Mutating a nanobody against bacterial ribosomal protein bS16

The starting design is a 116-residue nanobody modelled against bS16, a protein of the bacterial small ribosomal subunit.

Target sequence: MLKLRLTRLGRKKQPVYRIVAMEALGKRDGKAVAYLGTFNPLFAENQVKVNEEEVLKFLSNGAQPTQTVKSLLVKTGTWAKFEESKRK

Starting nanobody: QVQLVESGGGLVQPGGRLRLSCAASGFDSDVFMMQWYRQSPGTERELVAAIFIDDDLEDYGDSVKGRFTISRDNAKTTVYLEMNSLKPEDTATYYCSAFYDGTLYWGRGTQVTVSS

Predicted complex (target, then binder):
Amino acid sequence: MLKLRLTRLGRKKQPVYRIVAMEALGKRDGKAVAYLGTFNPLFAENQVKVNEEEVLKFLSNGAQPTQTVKSLLVKTGTWAKFEESKRK
Amino acid sequence: QVQLVESGGGLVQPGGRLRLSCAASGFDSDVFMMQWYRQSPGTERELVAAIFIDDDLEDYGDSVKGRFTISRDNAKTTVYLEMNSLKPEDTATYYCSAFYDGTLYWGRGTQVTVSS
Repeated sequence: MLKLRLTRLGRKKQPVYRIVAMEALGKRDGKAVAYLGTFNPLFAENQVKVNEEEVLKFLSNGAQPTQTVKSLLVKTGTWAKFEESKRK
Repeated sequence: QVQLVESGGGLVQPGGRLRLSCAASGFDSDVFMMQWYRQSPGTERELVAAIFIDDDLEDYGDSVKGRFTISRDNAKTTVYLEMNSLKPEDTATYYCSAFYDGTLYWGRGTQVTVSS
């Protein structure tokens, strides 16, 4: 089972995070199977960037986002598109 | 109105410990991310610790990993920073921060001074 989760990108003093797909039983430092976006909390705007096409592909194939990632996908509008795709 | 109020700072000897608290109010729902940052004069703010809504990720700055622990109470209205094995280089103003609905909110800060 794949999950969409947030991981730390790099080790700089000001944090950047990455949205990844990875195996549900893997540790936080396990290998990602895909890089799906970024979250930069200190930016004034455009804090979240997603590869929407790939995210929708993983979601449609049953990948489960953490509550953290789902909140980001709601903010970007990607979650709404996923919900629309299920009705077709 | 959103408020973040830090407490627990003070003067402590090297090797000592402190527990910082941050009380959050004015949020209508769960806060996406709560954080501690610190800053000394003339430096940029640096991440100390972060905790997210589902506790799936706890992030720590490299200089505090293994010595500091972030946590939230069961009601998720207060975030804590347990600071152990304190060093003079931990001397800074510590700021609580919350990421909520696309906005980053900051507290006023609490001073931590580690000195003999």

Numbering runs sequentially along each chain and follows no antibody scheme. CDR1 lies against the target's Phe39 and the helix carrying Thr68, Ser71 and Leu72. CDR2 reaches from that helix to the strand residues Leu6, Arg8 and Tyr17. CDR3 meets the target around Phe39, Leu42 and Gln47, while the framework touches loops at Arg11, Lys13, Pro15 and Leu42.

All structures and changes in binding here are computed, and none has been checked by experiment. Each round is compared with the parent, the best design so far.

Round 1. Leu104→Lys changes a CDR3 residue that rests on the target's Leu42. It is likely a setback. The lysine only grazes the target's Pro41 and Gln47, and the binder's Met33 loses touch with Pro41. A charged side chain probably suits this nonpolar loop surface poorly.

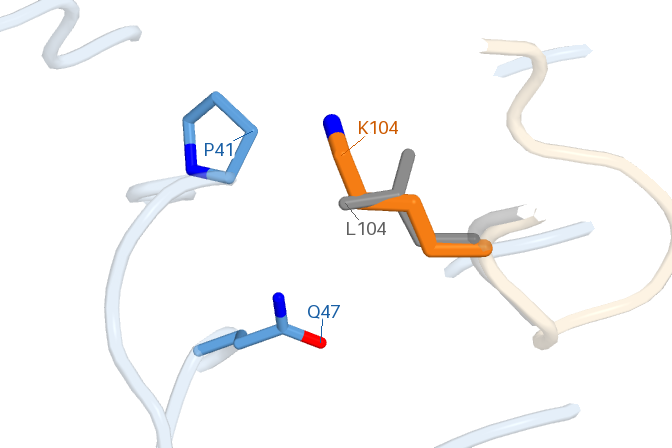
Leu104→Lys near the target's Pro41 and Gln47, with the old binder laid onto the new pose (old side chain gray, new orange, target residues blue). In every panel, a dashed line is a polar contact in that particular model; the description keeps to bonds found in a majority of the models.

Round 2. Asp54→Leu replaces a CDR2 residue that touches the target's Thr66 and Gln67 and hydrogen-bonds to Thr68 and the Gln67 backbone. The mutation leaves the nanobody a stronger binder, as predicted by the model, and is carried into the new parent. Leucine keeps only the packing against Gln67. However, the binder's Asp55 now bonds to the Thr68 backbone, Met33 reaches the target's Tyr17, and Phe52 reaches Phe39. Removing one of several neighbouring acids may let the loop settle closer.

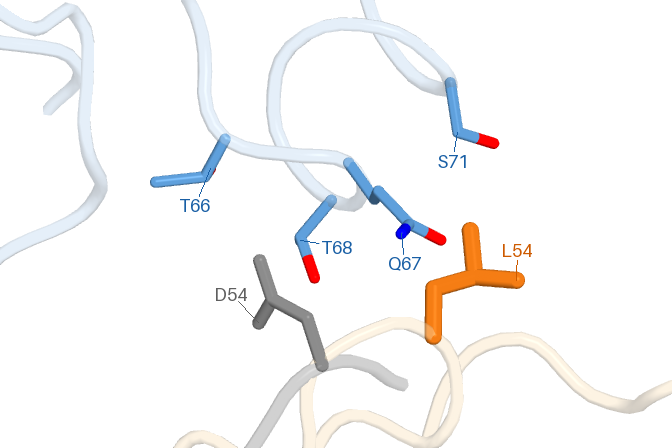
Asp54→Leu with the target's Thr66, Gln67, Thr68 and Ser71.

Round 3. Phe32→Trp enlarges a CDR1 ring lying against the target's Phe39, Thr68, Ser71 and Leu72. The effect on target binding: probable severe impairment. Tryptophan retains Ser71 and Leu72 but loses Phe39 and Thr68, which suggests that it cannot sit as deeply between strand and helix.

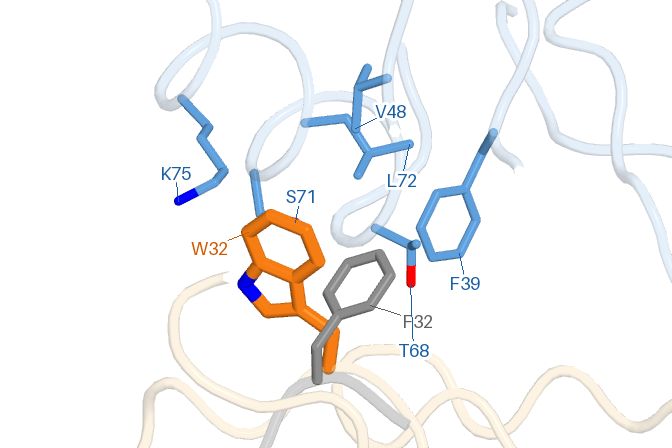
Phe32→Trp with the target's Phe39, Thr68, Ser71 and Leu72.

Round 4. Asp59→Gly removes a CDR2 side chain that forms a salt bridge with the target's Arg8 and both touches and hydrogen-bonds to Tyr17. This is likely a major setback. The complex can no longer be modelled reliably. Glycine offers neither charge nor a side-chain acceptor, so a polar anchor is presumably lost.

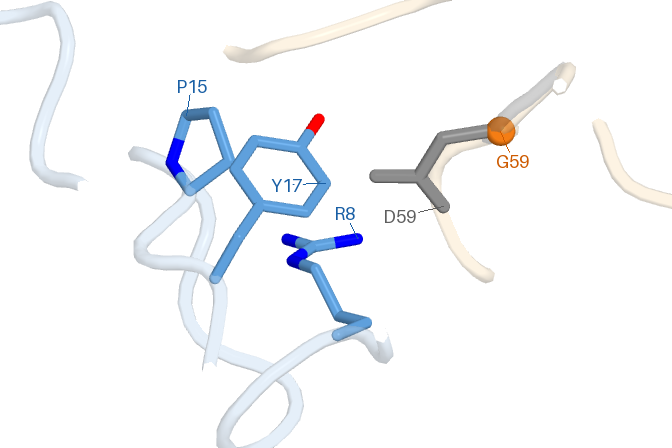
Asp59→Gly laid onto the parent's pose, near the target's Arg8, Pro15 and Tyr17.

Round 5. Phe52→Tyr adds a hydroxyl to the CDR2 ring nestled among the target's Leu6, Tyr17, Phe39 and Thr68. It leaves the nanobody a much weaker predicted binder. No dependable binding geometry emerges. This largely nonpolar site may have neither room nor a partner for the hydroxyl.

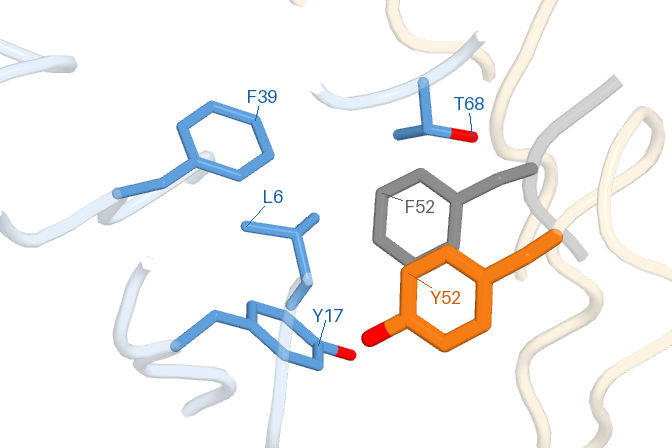
Phe52→Tyr among the target's Leu6, Tyr17, Phe39 and Thr68.

Round 6. Leu57→Phe alters a CDR2 residue that only brushes the target's Leu6. For binding, this is a probable large impairment. The ring finds no consistent contact, the nanobody shifts on the target, and its Met33 loses Tyr17. The extra bulk may disturb how CDR2 sits, though the contacts do not establish this.

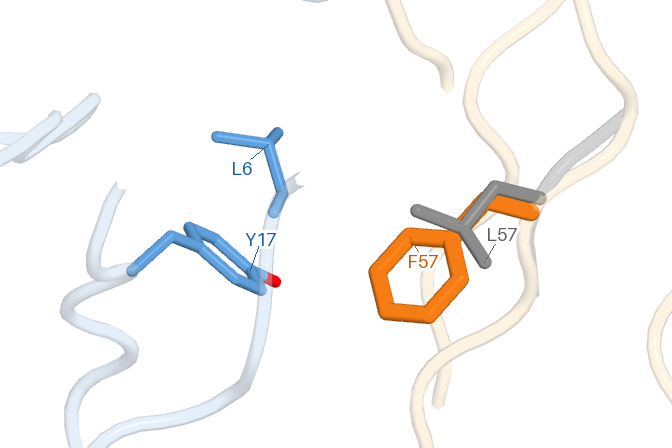
Leu57→Phe near the target's Leu6 and Tyr17.

Round 7. Phe52→Met puts a flexible chain in place of the ring that contacts the target's Leu6, Tyr17, Phe39 and Thr68. It is likely a serious setback. The nanobody's placement becomes uncertain. Taken with the tyrosine result, this suggests that the site needs a flat ring with no polar addition.

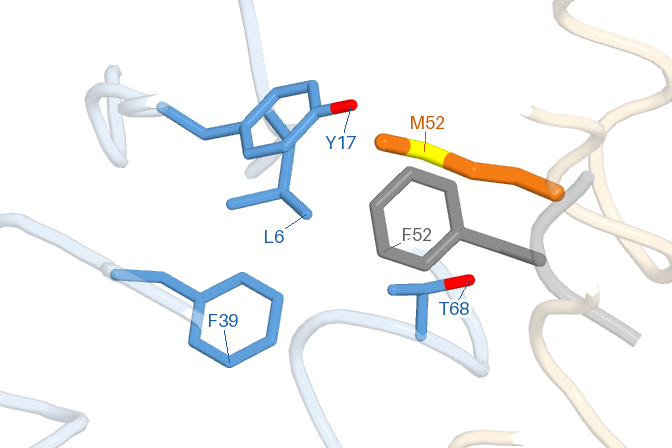
Phe52→Met among the target's Leu6, Tyr17, Phe39 and Thr68.

Round 8. Asp59→Trp puts a large aromatic where the parent bonds to the target's Arg8 and Tyr17. The result is expected to be a far weaker binder. The model offers no trustworthy arrangement. Although aromatic rings can stack on arginine, that apparently cannot replace the small carboxylate here.

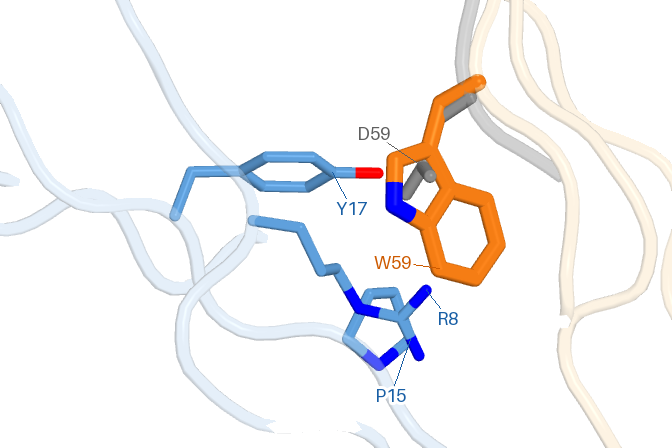
Asp59→Trp laid onto the parent's pose, near the target's Arg8, Pro15 and Tyr17.

Round 9. Leu104→His places a polar ring at the CDR3 contact with the target's Leu42. On this target: probable heavy impairment. Histidine touches Pro41 and Leu42 and even hydrogen-bonds to the Pro41 backbone, while the binder's Met33 loses Tyr17. The local contacts do not explain so large a drop, but as with lysine, polarity may be unwelcome.

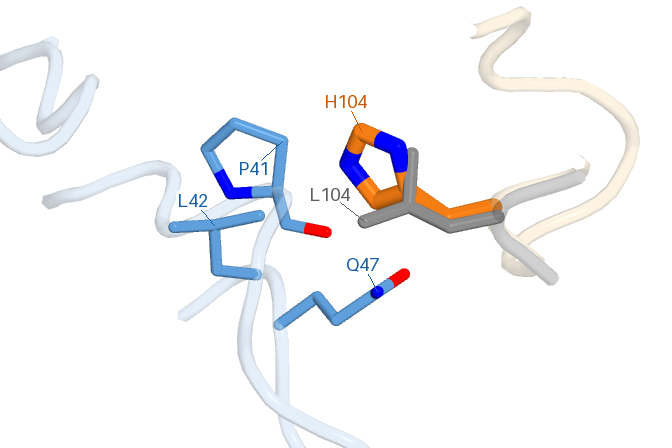
Leu104→His with the target's Pro41, Leu42 and Gln47.

Round 10. Asp55→Glu lengthens the CDR2 acid that hydrogen-bonds to the side chain and backbone of the target's Thr68. This is likely a large setback. Glutamate packs against Leu6 and Thr68 and bonds to Thr66 and Thr68, but the backbone bond disappears, as does the contact between binder Met33 and target Tyr17. Aspartate's shorter reach probably fits the start of the helix better.

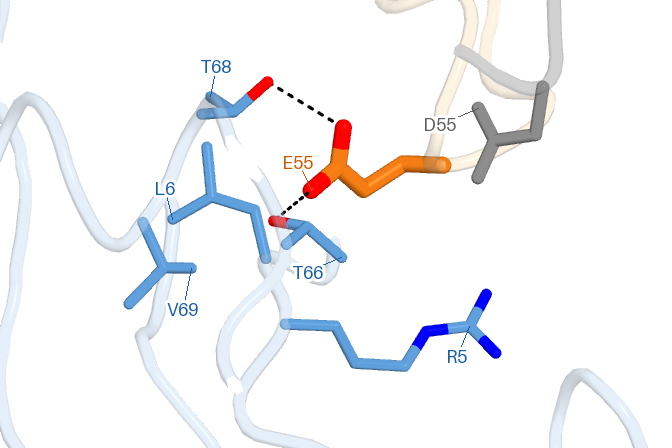
Asp55→Glu near the target's Leu6, Thr66 and Thr68, with the old binder laid onto the new pose.

Round 11. Asp55→Thr swaps the same acid, with its bonds to the target's Thr68, for a neutral, branched residue. It leaves a far weaker binder in the prediction. No well-defined complex is found. Since glutamate also fares badly, both the carboxylate and its exact position seem to matter.

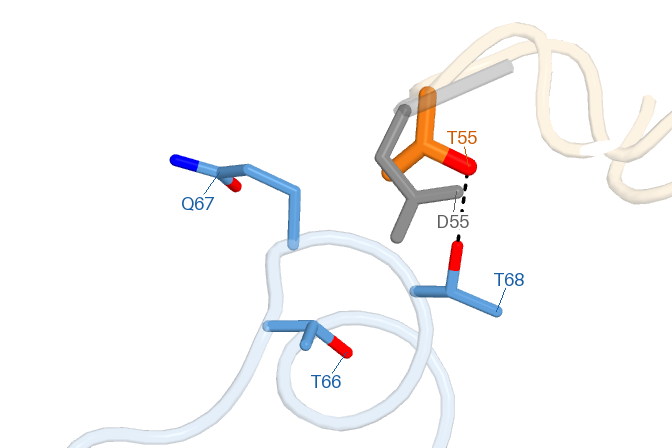
Asp55→Thr with the target's Thr66, Gln67 and Thr68.

Round 12. Phe32→Ser shrinks the CDR1 residue that spans the target's Phe39, Thr68, Ser71 and Leu72. The effect on binding: probable major impairment. The docking is too uncertain to interpret. Serine presumably leaves empty a nonpolar space that tryptophan overfills.

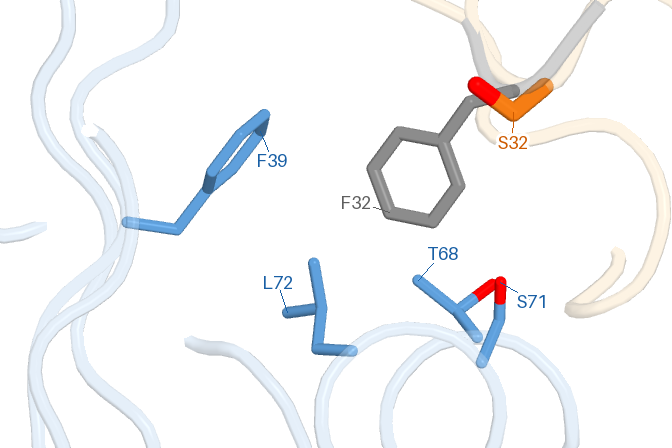
Phe32→Ser laid onto the parent's pose, near the target's Phe39, Thr68, Ser71 and Leu72.

Round 13. Asp59→Glu keeps the charge but extends the side chain that pairs with the target's Arg8 and Tyr17. It is likely a severe setback. Glutamate still touches Tyr17 but no longer hydrogen-bonds to it, and its salt bridge moves to Arg28. The binder's Met33 and Phe52 also lose the target's Tyr17 and Phe39, respectively. Charge alone appears insufficient without the right length.

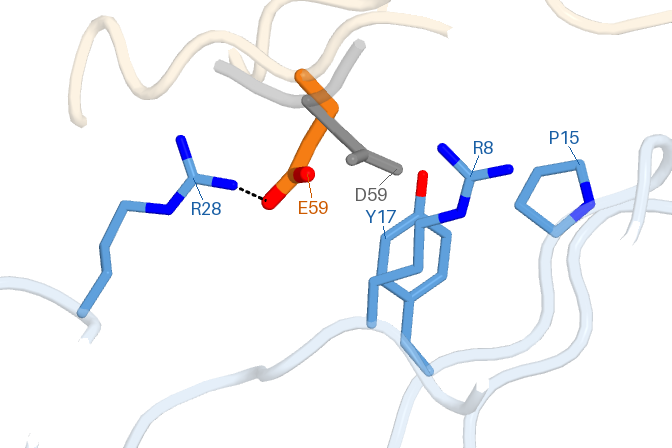
Asp59→Glu with the target's Arg8, Tyr17 and Arg28.

Round 14. Leu104→Ile moves the branch point of the CDR3 side chain resting on the target's Leu42. It leaves the nanobody about as good a predicted binder, and the parent keeps leucine. Isoleucine makes only glancing contact with Pro41 and Leu42. Set beside lysine and histidine, this suggests that aliphatic character matters more than tight packing.

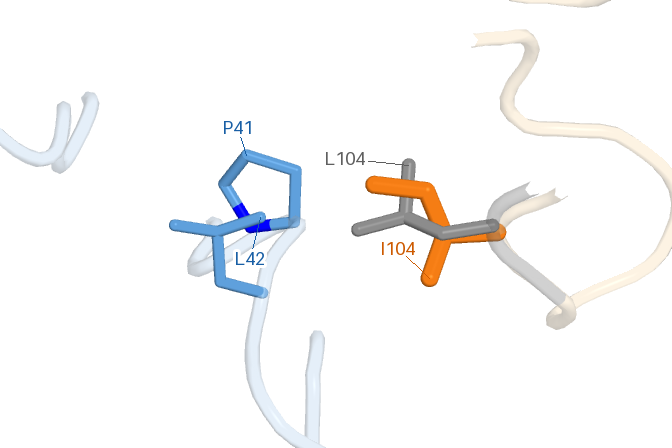
Leu104→Ile with the target's Pro41 and Leu42.

Round 15. Gly102→Ser adds a small side chain to a CDR3 residue whose backbone hydrogen-bonds to the target's Gln47. On the target: probable improvement, and serine joins Leu54 in the new parent. The backbone bond persists and serine adds no contact, so the contacts leave the gain unexplained. Replacing a flexible glycine may steady the loop.

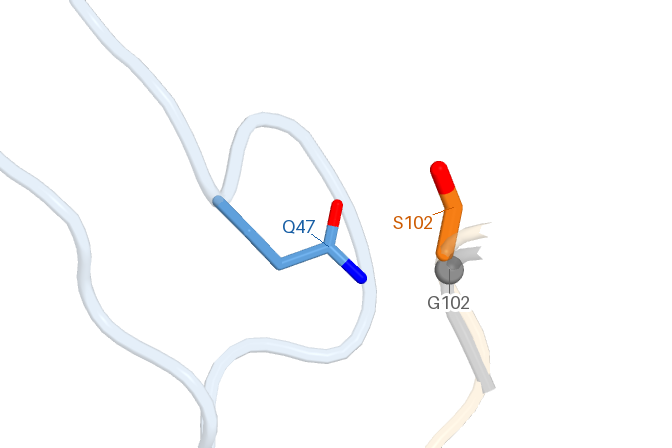
Gly102→Ser with the target's Gln47.

Round 16. Asp59→Val substitutes a nonpolar residue of similar size for the acid that packs against and bonds to the target's Arg8 and Tyr17. It is likely a major setback. The model cannot place the nanobody with any certainty. Along with glycine, tryptophan and glutamate, valine points to a need for aspartate's combination of charge and reach.

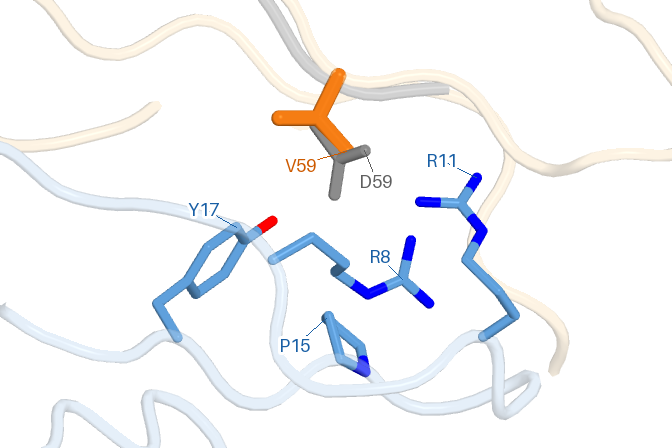
Asp59→Val laid onto the parent's pose, near the target's Arg8, Arg11, Pro15 and Tyr17.

The best design overall carries Asp54→Leu/Gly102→Ser. It is predicted to bind far better than the starting nanobody, and its interface is modelled with confidence.

Final sequence: QVQLVESGGGLVQPGGRLRLSCAASGFDSDVFMMQWYRQSPGTERELVAAIFILDDLEDYGDSVKGRFTISRDNAKTTVYLEMNSLKPEDTATYYCSAFYDSTLYWGRGTQVTVSS

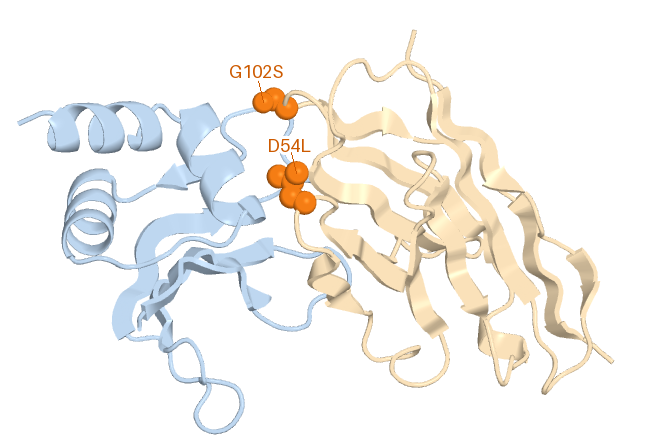
The final complex, with the target pale blue, the binder pale orange and the side chains that differ from the start as orange spheres.

Against bS16, the predictions favor a nonpolar core flanked by short, precisely placed acids. The core needs phenylalanine at binder position 32, between the target's Phe39 and its helix, and at 52, among Leu6, Tyr17, Phe39 and Thr68. Aspartate is preferred at binder position 59, for the target's Arg8 and Tyr17, and at 55, for Thr68. Leucine is favored over aspartate at 54, serine over glycine at 102, and either leucine or isoleucine suits 104.

The final model also uses the binder's Met33 and Phe99 against the target's Phe39 and Pro41, Leu47 against Lys13 and Pro15, and salt bridges from Asp62 to Arg11 and Asp101 to Lys75, though these binder positions are untested. The predictions argue against resizing or adding polarity to the core rings, lengthening or neutralizing Asp55 and Asp59, placing a bulky ring at 57, and putting polar or charged side chains at 104.